Researcher: The starting design is a nanobody against a DUF465 domain-containing protein from a Bdellovibrionales bacterium.

Target: MSDSEHDLVSEFPEFRDKIHDLKVTDGHFRALFERYHEVNKLVMAAEHRTQPMSEEEEGKLRKERMQLKDDLYSILTTESS

Starting design: QVKLEESGGGLVQAGGSLRLSCAASGSISSINRMGWFRQAPGKEREFVADISIALGFTYYADSVKGRFTIYRDNYKNTVYLQMNSLKPEDTAVYYCNAIIRGERGRYWGQGTQVTVSS

Folding the sequences together gives this model.
Amino acid sequence: MSDSEHDLVSEFPEFRDKIHDLKVTDGHFRALFERYHEVNKLVMAAEHRTQPMSEEEEGKLRKERMQLKDDLYSILTTESS
Amino acid sequence: QVKLEESGGGLVQAGGSLRLSCAASGSISSINRMGWFRQAPGKEREFVADISIALGFTYYADSVKGRFTIYRDNYKNTVYLQMNSLKPEDTAVYYCNAIIRGERGRYWGQGTQVTVSS
Repeated sequence: MSDSEHDLVSEFPEFRDKIHDLKVTDGHFRALFERYHEVNKLVMAAEHRTQPMSEEEEGKLRKERMQLKDDLYSILTTESS
Repeated sequence: QVKLEESGGGLVQAGGSLRLSCAASGSISSINRMGWFRQAPGKEREFVADISIALGFTYYADSVKGRFTIYRDNYKNTVYLQMNSLKPEDTAVYYCNAIIRGERGRYWGQGTQVTVSS
């Protein structure tokens, strides 16, 4: 049942409810969240050696994952209007 | 602080093209991503496209994929939105948006009107 232990909720458990809300109500957040989830899967597959990937490609994805996490956090810390 | 200034909006016939520009100024060294949202009358503001400034990754709403292209001018801290195959449904005020490292939320420009006539 647990499909997101390494996902955004695991990183920011204090924002669990806001993450669920923004995934439905904010198309920008949802697009970044979905890409973060996808990139995390790809990086984890490379770590487990279940998908061949060059060091350059893996490094690029790890940088994208890190930036997506930071940007999602910036959105999560926005005060409600 | 960061200031975002849009330009390039206007009136165009369906099937035509426009290019929007957003120039960032002020404390711009920490901008992580810049992009575009739009708002049509009576509708909520919706995401269009953005780009990771340092990494160059691009992200698009499904409604514009294949028709719009976002790209950056690293030297000027300017982001462009090339809009091709425009439809009347693309009519909206287009807002430049930025997310800044270490800061909360989204930063907005004042908007530029795009009107697509049939």

How does it sit?

Modeller: Its CDRs and part of its framework lie against a mostly helical surface. Numbering each chain sequentially, binder N32 and R33 meet target D71, while F37, F47, D50 and R106 surround target H28. CDR2 reaches along the target from K60 to L68, and CDR3 covers S74 to E79. All structures and outcomes here are model predictions, so experiments might show something different.

Researcher: What does N32→E do in CDR1?

Modeller: It is predicted to weaken binding. The asparagine hydrogen-bonds to target D71, whereas glutamate puts a negative charge beside that acid. Repulsion probably explains why the pose shifts, pulling binder R33 off target L32, F37 off H28 and I99 off D71.

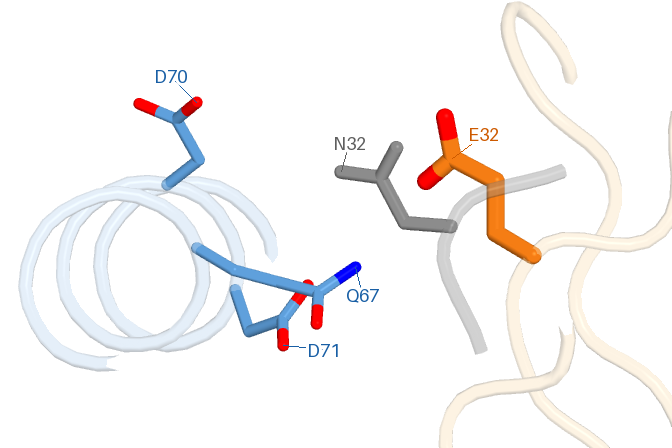
N32→E near target Q67, D70 and D71, with the old side chain gray, the new one orange and target residues blue. Here and below, any dashes link polar atoms that lie close in one sampled model; the discussion ignores those that don't recur across predictions.

Researcher: And F57→W in CDR2?

Modeller: That variant ranks far lower. Phenylalanine rests against target K60 and E64, but tryptophan keeps only E64. Binder L55 also leaves target K63, and R104 loses its salt bridge to E79. The larger ring may fit poorly enough to disturb distant contacts.

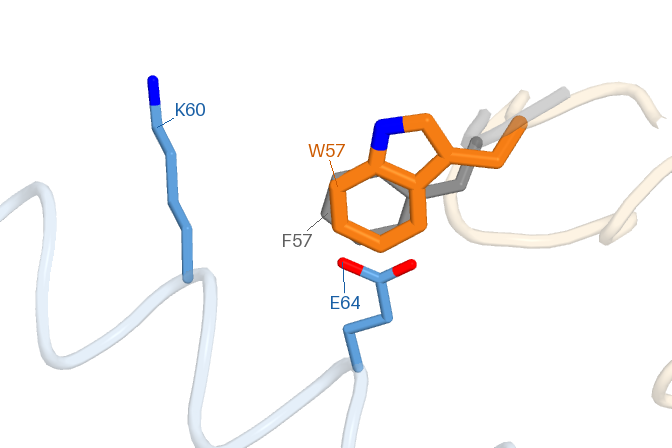
F57→W with target K60 and E64.

Researcher: How about D50→S, also in CDR2?

Modeller: It is expected to reduce affinity. Serine still hydrogen-bonds to target H28, but binder S52 loses its hydrogen bond to Q67, L55 leaves Q67, and I99 leaves D71. A new salt bridge from binder R101 to target D70 apparently doesn't compensate. Aspartate may hold the histidine in a way that seats the rest better.

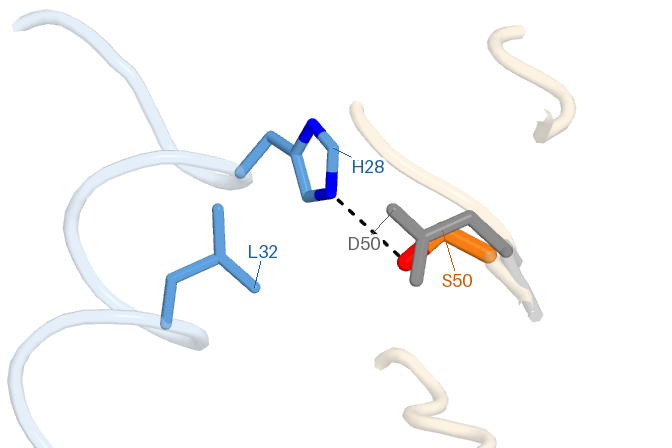
D50→S with target H28 and L32.

Researcher: What happens with G105→R in CDR3?

Modeller: The variant is less likely to bind, by the model. Glycine's backbone hydrogen-bonds to target T78 and to the backbone of S74. Arginine loses those bonds and only grazes T78, while binder I99 lifts off D71 and I75. Having no side chain probably lets glycine bring the loop close.

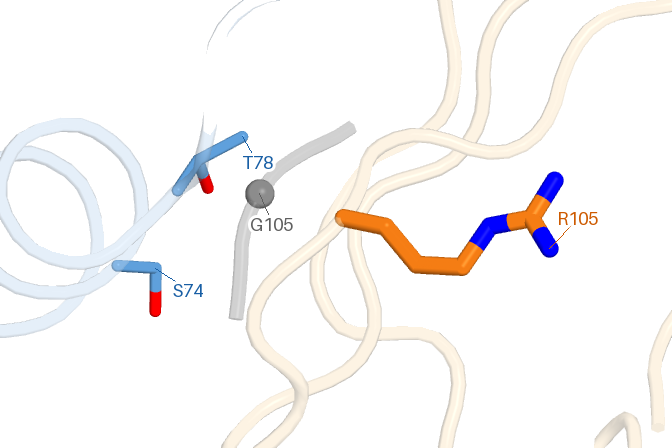
G105→R with target S74 and T78.

Researcher: What about N97→F, at the base of CDR3?

Modeller: It is expected to enhance affinity, and it becomes the current lead. Asparagine hardly reaches target H28, while phenylalanine lies against it. With binder F37 and F47 already there, the added ring plausibly completes an aromatic cradle for the histidine.

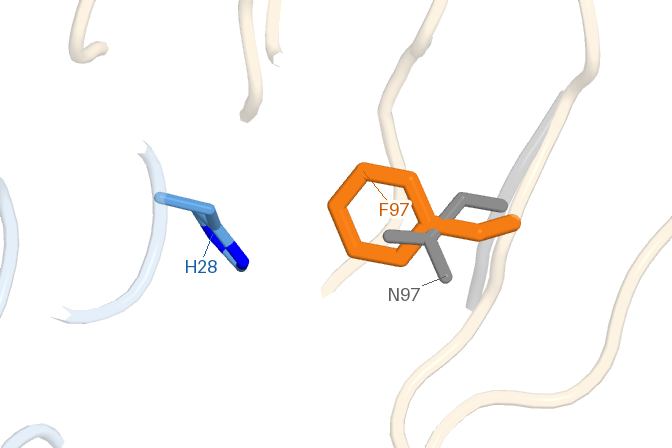
N97→F with target H28.

Researcher: Suppose that lead takes F57→R and Y59→V in CDR2, with R104→S in CDR3.

Modeller: Together they are predicted to strengthen binding, so all three join F97 in the current lead. R57 keeps the contact with target E64 and adds a salt bridge to it, though it sits near the positive R35. V59 only brushes target A31 and L32, giving up tyrosine's contacts with R35 and L68 and its hydrogen bond to E64. S104 trades the salt bridge with target E79 for a hydrogen bond to T77. Arginine may be the better partner for E64, but no single mutation can be credited.

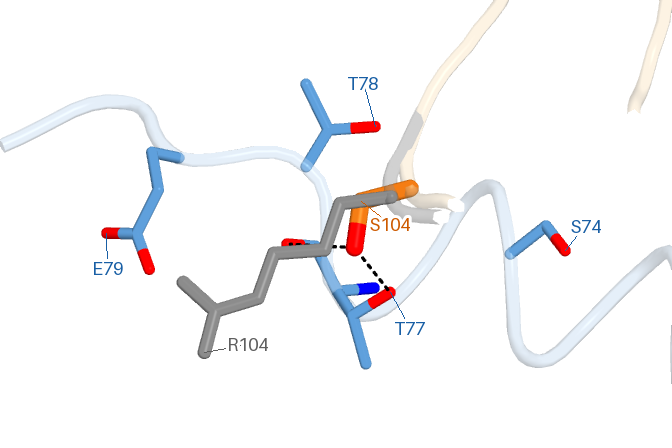
R104→S with target S74, T77, T78 and E79.

Researcher: How does the lead respond to R33→F in CDR1, with G105→I and R106→K in CDR3?

Modeller: It ranks far lower, and the model cannot place it reliably. In the lead, R33 forms a salt bridge with target D71, G105 bonds through its backbone to S74 and T78, and R106 links D26, H28 and I75. Phenylalanine cannot pair with an acid, and isoleucine may crowd the loop, but their effects can't be separated.

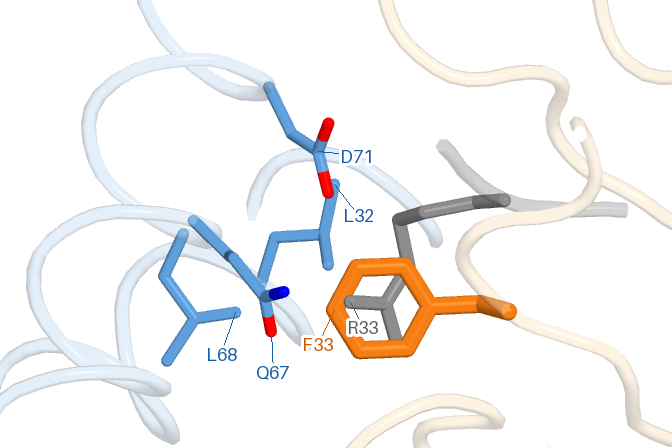
R33→F with target L32, Q67, L68 and D71.

Researcher: And R33→F alongside D50→Y and S104→Q?

Modeller: Binding is predicted to weaken sharply, with no dependable pose. These mutations replace the residues that pair with target D71 and hydrogen-bond to H28 and T77. Sharing R33→F with the previous variant casts suspicion on the lost charge, although a bulky tyrosine beside H28 could also be responsible.

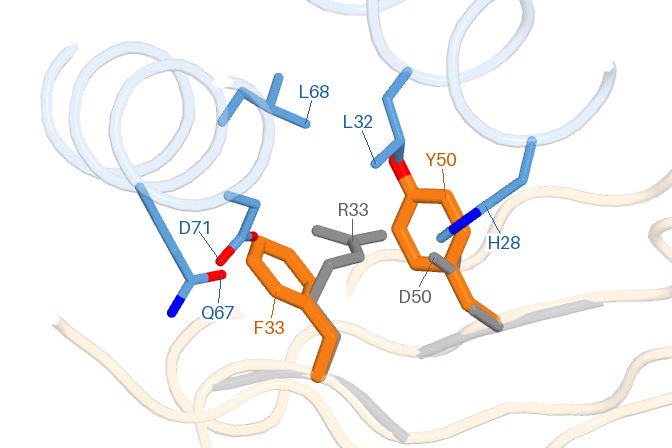
R33→F and D50→Y laid onto the earlier design's pose, with target H28, L32, Q67, L68 and D71.

Researcher: What comes of S52→E in CDR2, with F97→R and R106→M?

Modeller: That variant is much less likely to bind, by the model, and its placement is uncertain. S52 hydrogen-bonds to target Q67 in the lead, while F97 and R106 both flank H28. Losing the ring and the charge that pairs with target D26 could undermine that whole patch.

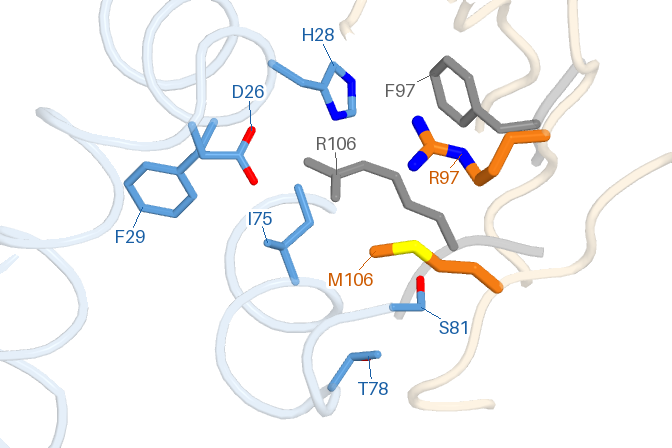
R106→M and F97→R with target D26, H28, F29, I75, T78 and S81.

Researcher: Take V59→I, F97→E and S104→T together.

Modeller: They are expected to reduce affinity greatly. I59 makes fuller contact, with target L32 and R35, while T104 touches T77 without serine's hydrogen bond. E97 hydrogen-bonds to target H28 in place of the ring contact, and binder R106 lets go of H28. I suspect the disrupted histidine site, though the mutations come as a set.

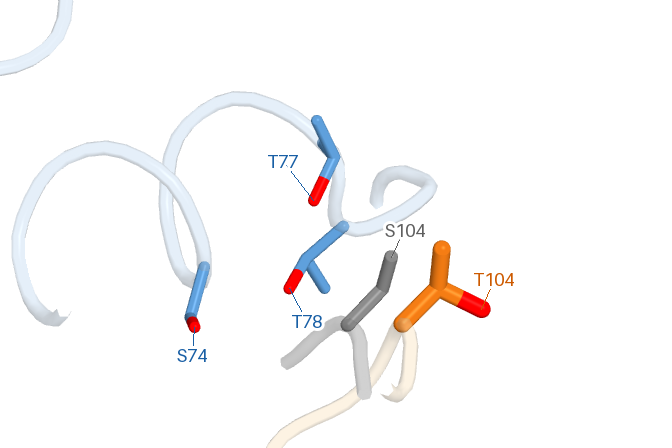
S104→T with target S74, T77 and T78.

Researcher: What does S104→E do alone?

Modeller: It ranks lower than the current lead. Glutamate still touches target T77 but loses the hydrogen bond, and binder L55 slips off target K63. A short hydroxyl side chain seems to suit this spot better than a long acid.

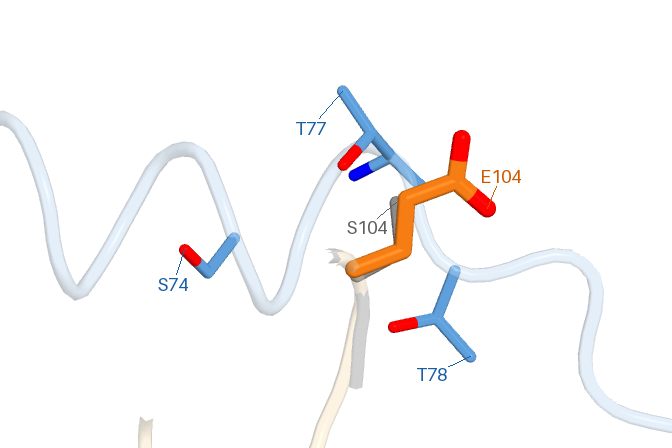
S104→E with target S74, T77 and T78.

Researcher: And V59→I alone?

Modeller: Predicted binding is essentially unchanged, so the lead keeps valine. Isoleucine reaches target R35, where valine only skims A31 and L32, yet the contact brings no evident benefit. This suggests that the earlier three-mutation variant suffered mainly from the changes at binder positions 97 and 104.

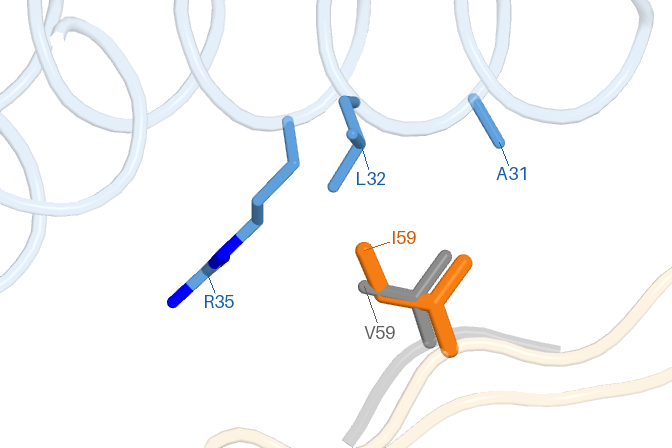
V59→I with target A31, L32 and R35.

Researcher: How do I99→M, S104→A and G105→N fare in CDR3?

Modeller: The combination is predicted to weaken binding. M99 keeps isoleucine's contacts with target D71 and I75. A104 loses the hydrogen bond to T77 but gains a backbone one to T78. N105 lacks glycine's backbone bonds, and binder E103 loses its own to target S74. This resembles G105→R, so a displaced loop backbone is a reasonable guess.

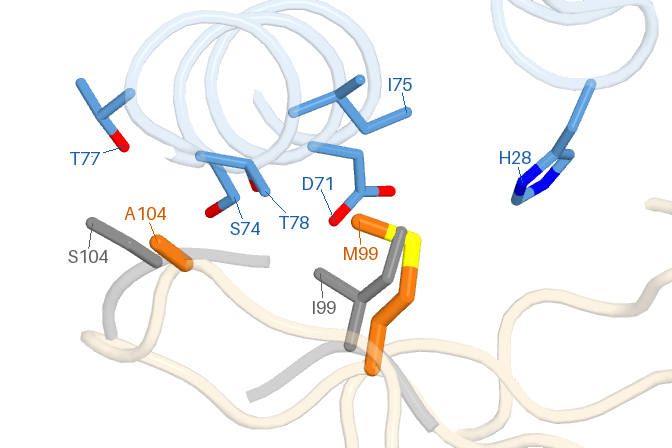
I99→M and S104→A with target H28, D71, S74, I75, T77 and T78.

Researcher: What about N32→D, V59→Y and S104→R?

Modeller: The variant ranks far lower and has no trustworthy pose. Y59 and R104 restore starting residues, though tyrosine now has R57 as a neighbour. D32 replaces the hydrogen-bond partner of target D71 with an acid. That echoes N32→E and makes repulsion a likely contributor, without isolating it.

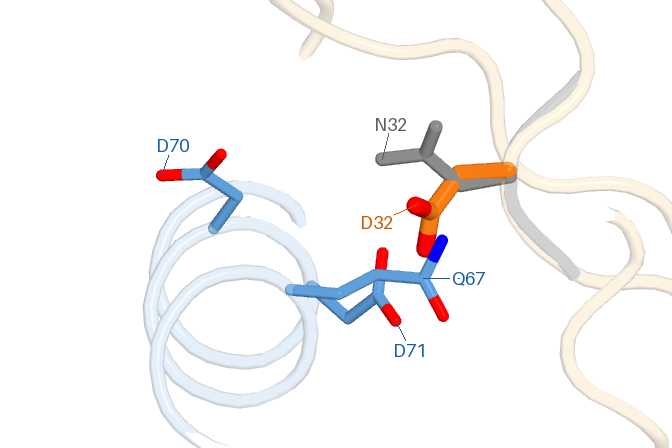
N32→D laid onto the earlier design's pose, with target Q67, D70 and D71.

Researcher: And S52→T and A54→G in CDR2, with R106→K?

Modeller: It ranks about level with the current lead, which stays. T52 loses the hydrogen bond to target Q67, and G54 gives up alanine's faint touch there. K106 keeps the hydrogen bond and contact with H28 but loses D26 and I75. Those lost contacts seem dispensable in this combination, perhaps because H28 is still held.

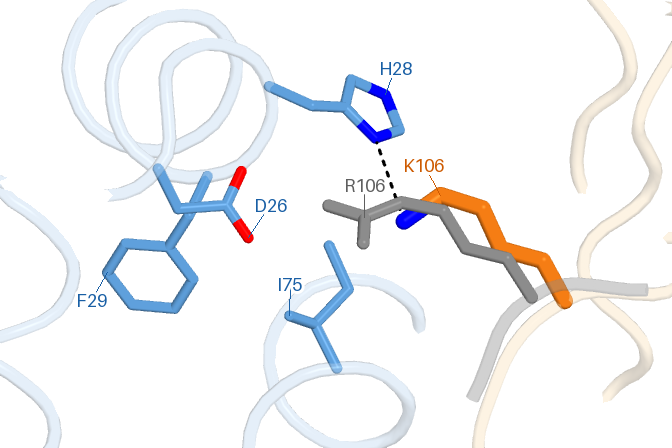
R106→K with target D26, H28, F29 and I75.

Researcher: What is the effect of N32→P, F97→L and G105→T?

Modeller: Affinity is expected to fall steeply, and the model finds no convincing placement. Proline cannot donate asparagine's hydrogen bond to target D71, leucine offers H28 no aromatic ring, and threonine adds a branch where glycine approaches S74 and T78. Any of these could contribute.

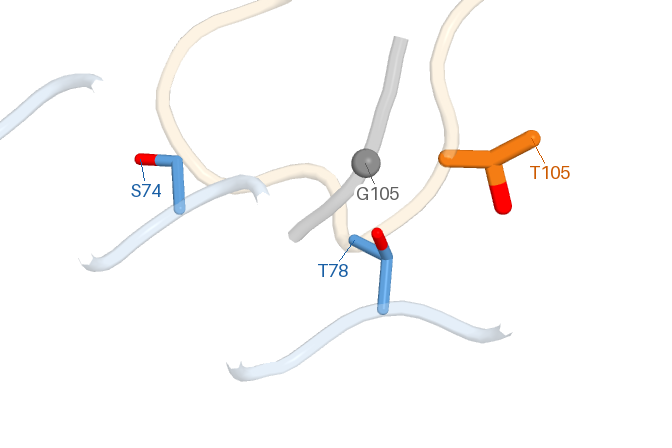
G105→T with target S74 and T78.

Researcher: And L55→T in CDR2, with F97→D and R106→D?

Modeller: By the model, it is far less likely to bind, and the pose is unresolved. In the lead, L55 lies across target K63, E64 and Q67, which a shorter threonine may not span. The aspartates replace residues that hold H28, and D106 could repel target D26, the arginine's former partner.

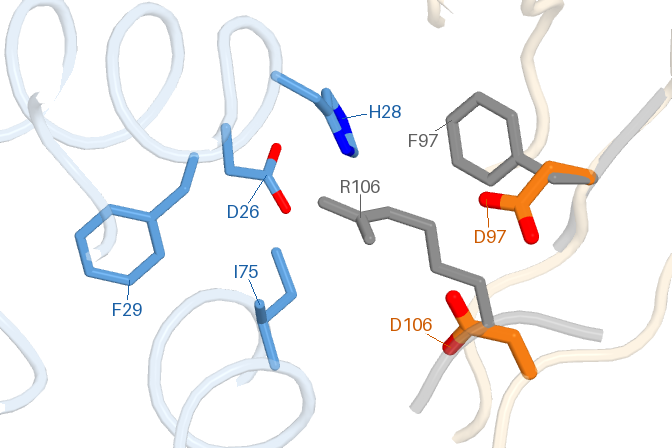
R106→D and F97→D laid onto the earlier design's pose, with target D26, H28, F29 and I75.

Researcher: Which design comes out best overall?

Modeller: The one carrying N97→F, F57→R, Y59→V and R104→S. It ranks far higher than the start, and its interface is predicted with confidence.

Final design: QVKLEESGGGLVQAGGSLRLSCAASGSISSINRMGWFRQAPGKEREFVADISIALGRTVYADSVKGRFTIYRDNYKNTVYLQMNSLKPEDTAVYYCFAIIRGESGRYWGQGTQVTVSS

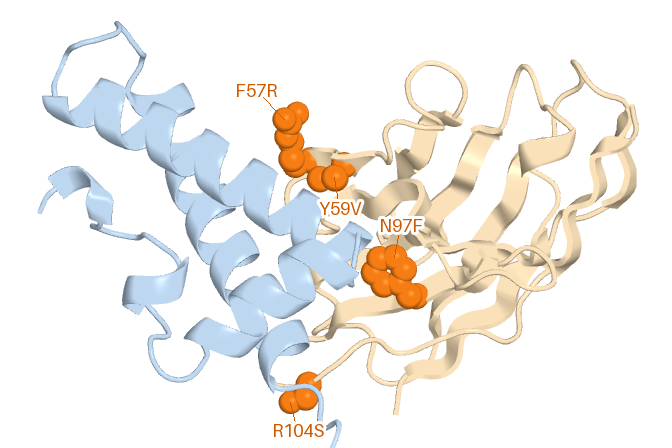
The whole final complex, with the target pale blue, the binder pale orange and side chains that differ from the start as orange spheres.

Researcher: So what does this target want from a binder?

Modeller: The predictions favor enclosing target H28 with aromatic rings at binder 37, 47 and 97, plus D50 and a long basic residue at 106. Phenylalanine at 97 is the only gain traced to a single mutation. At target D71 they favor neutral N32 and positive R33, with hydrophobic I99 bridging to I75. Along target S74 to T78, they favor glycine at 105 for backbone bonding, and serine over glutamate at 104. Near target E64, the best design uses L55 and R57, while valine and isoleucine serve about equally at 59.

The predictions argue against an acid at binder 32, tryptophan at 57, serine at 50 and a side chain at 105. Every variant replacing R33 or F97 also ranks far lower, though each carries other mutations, so that warning is less certain.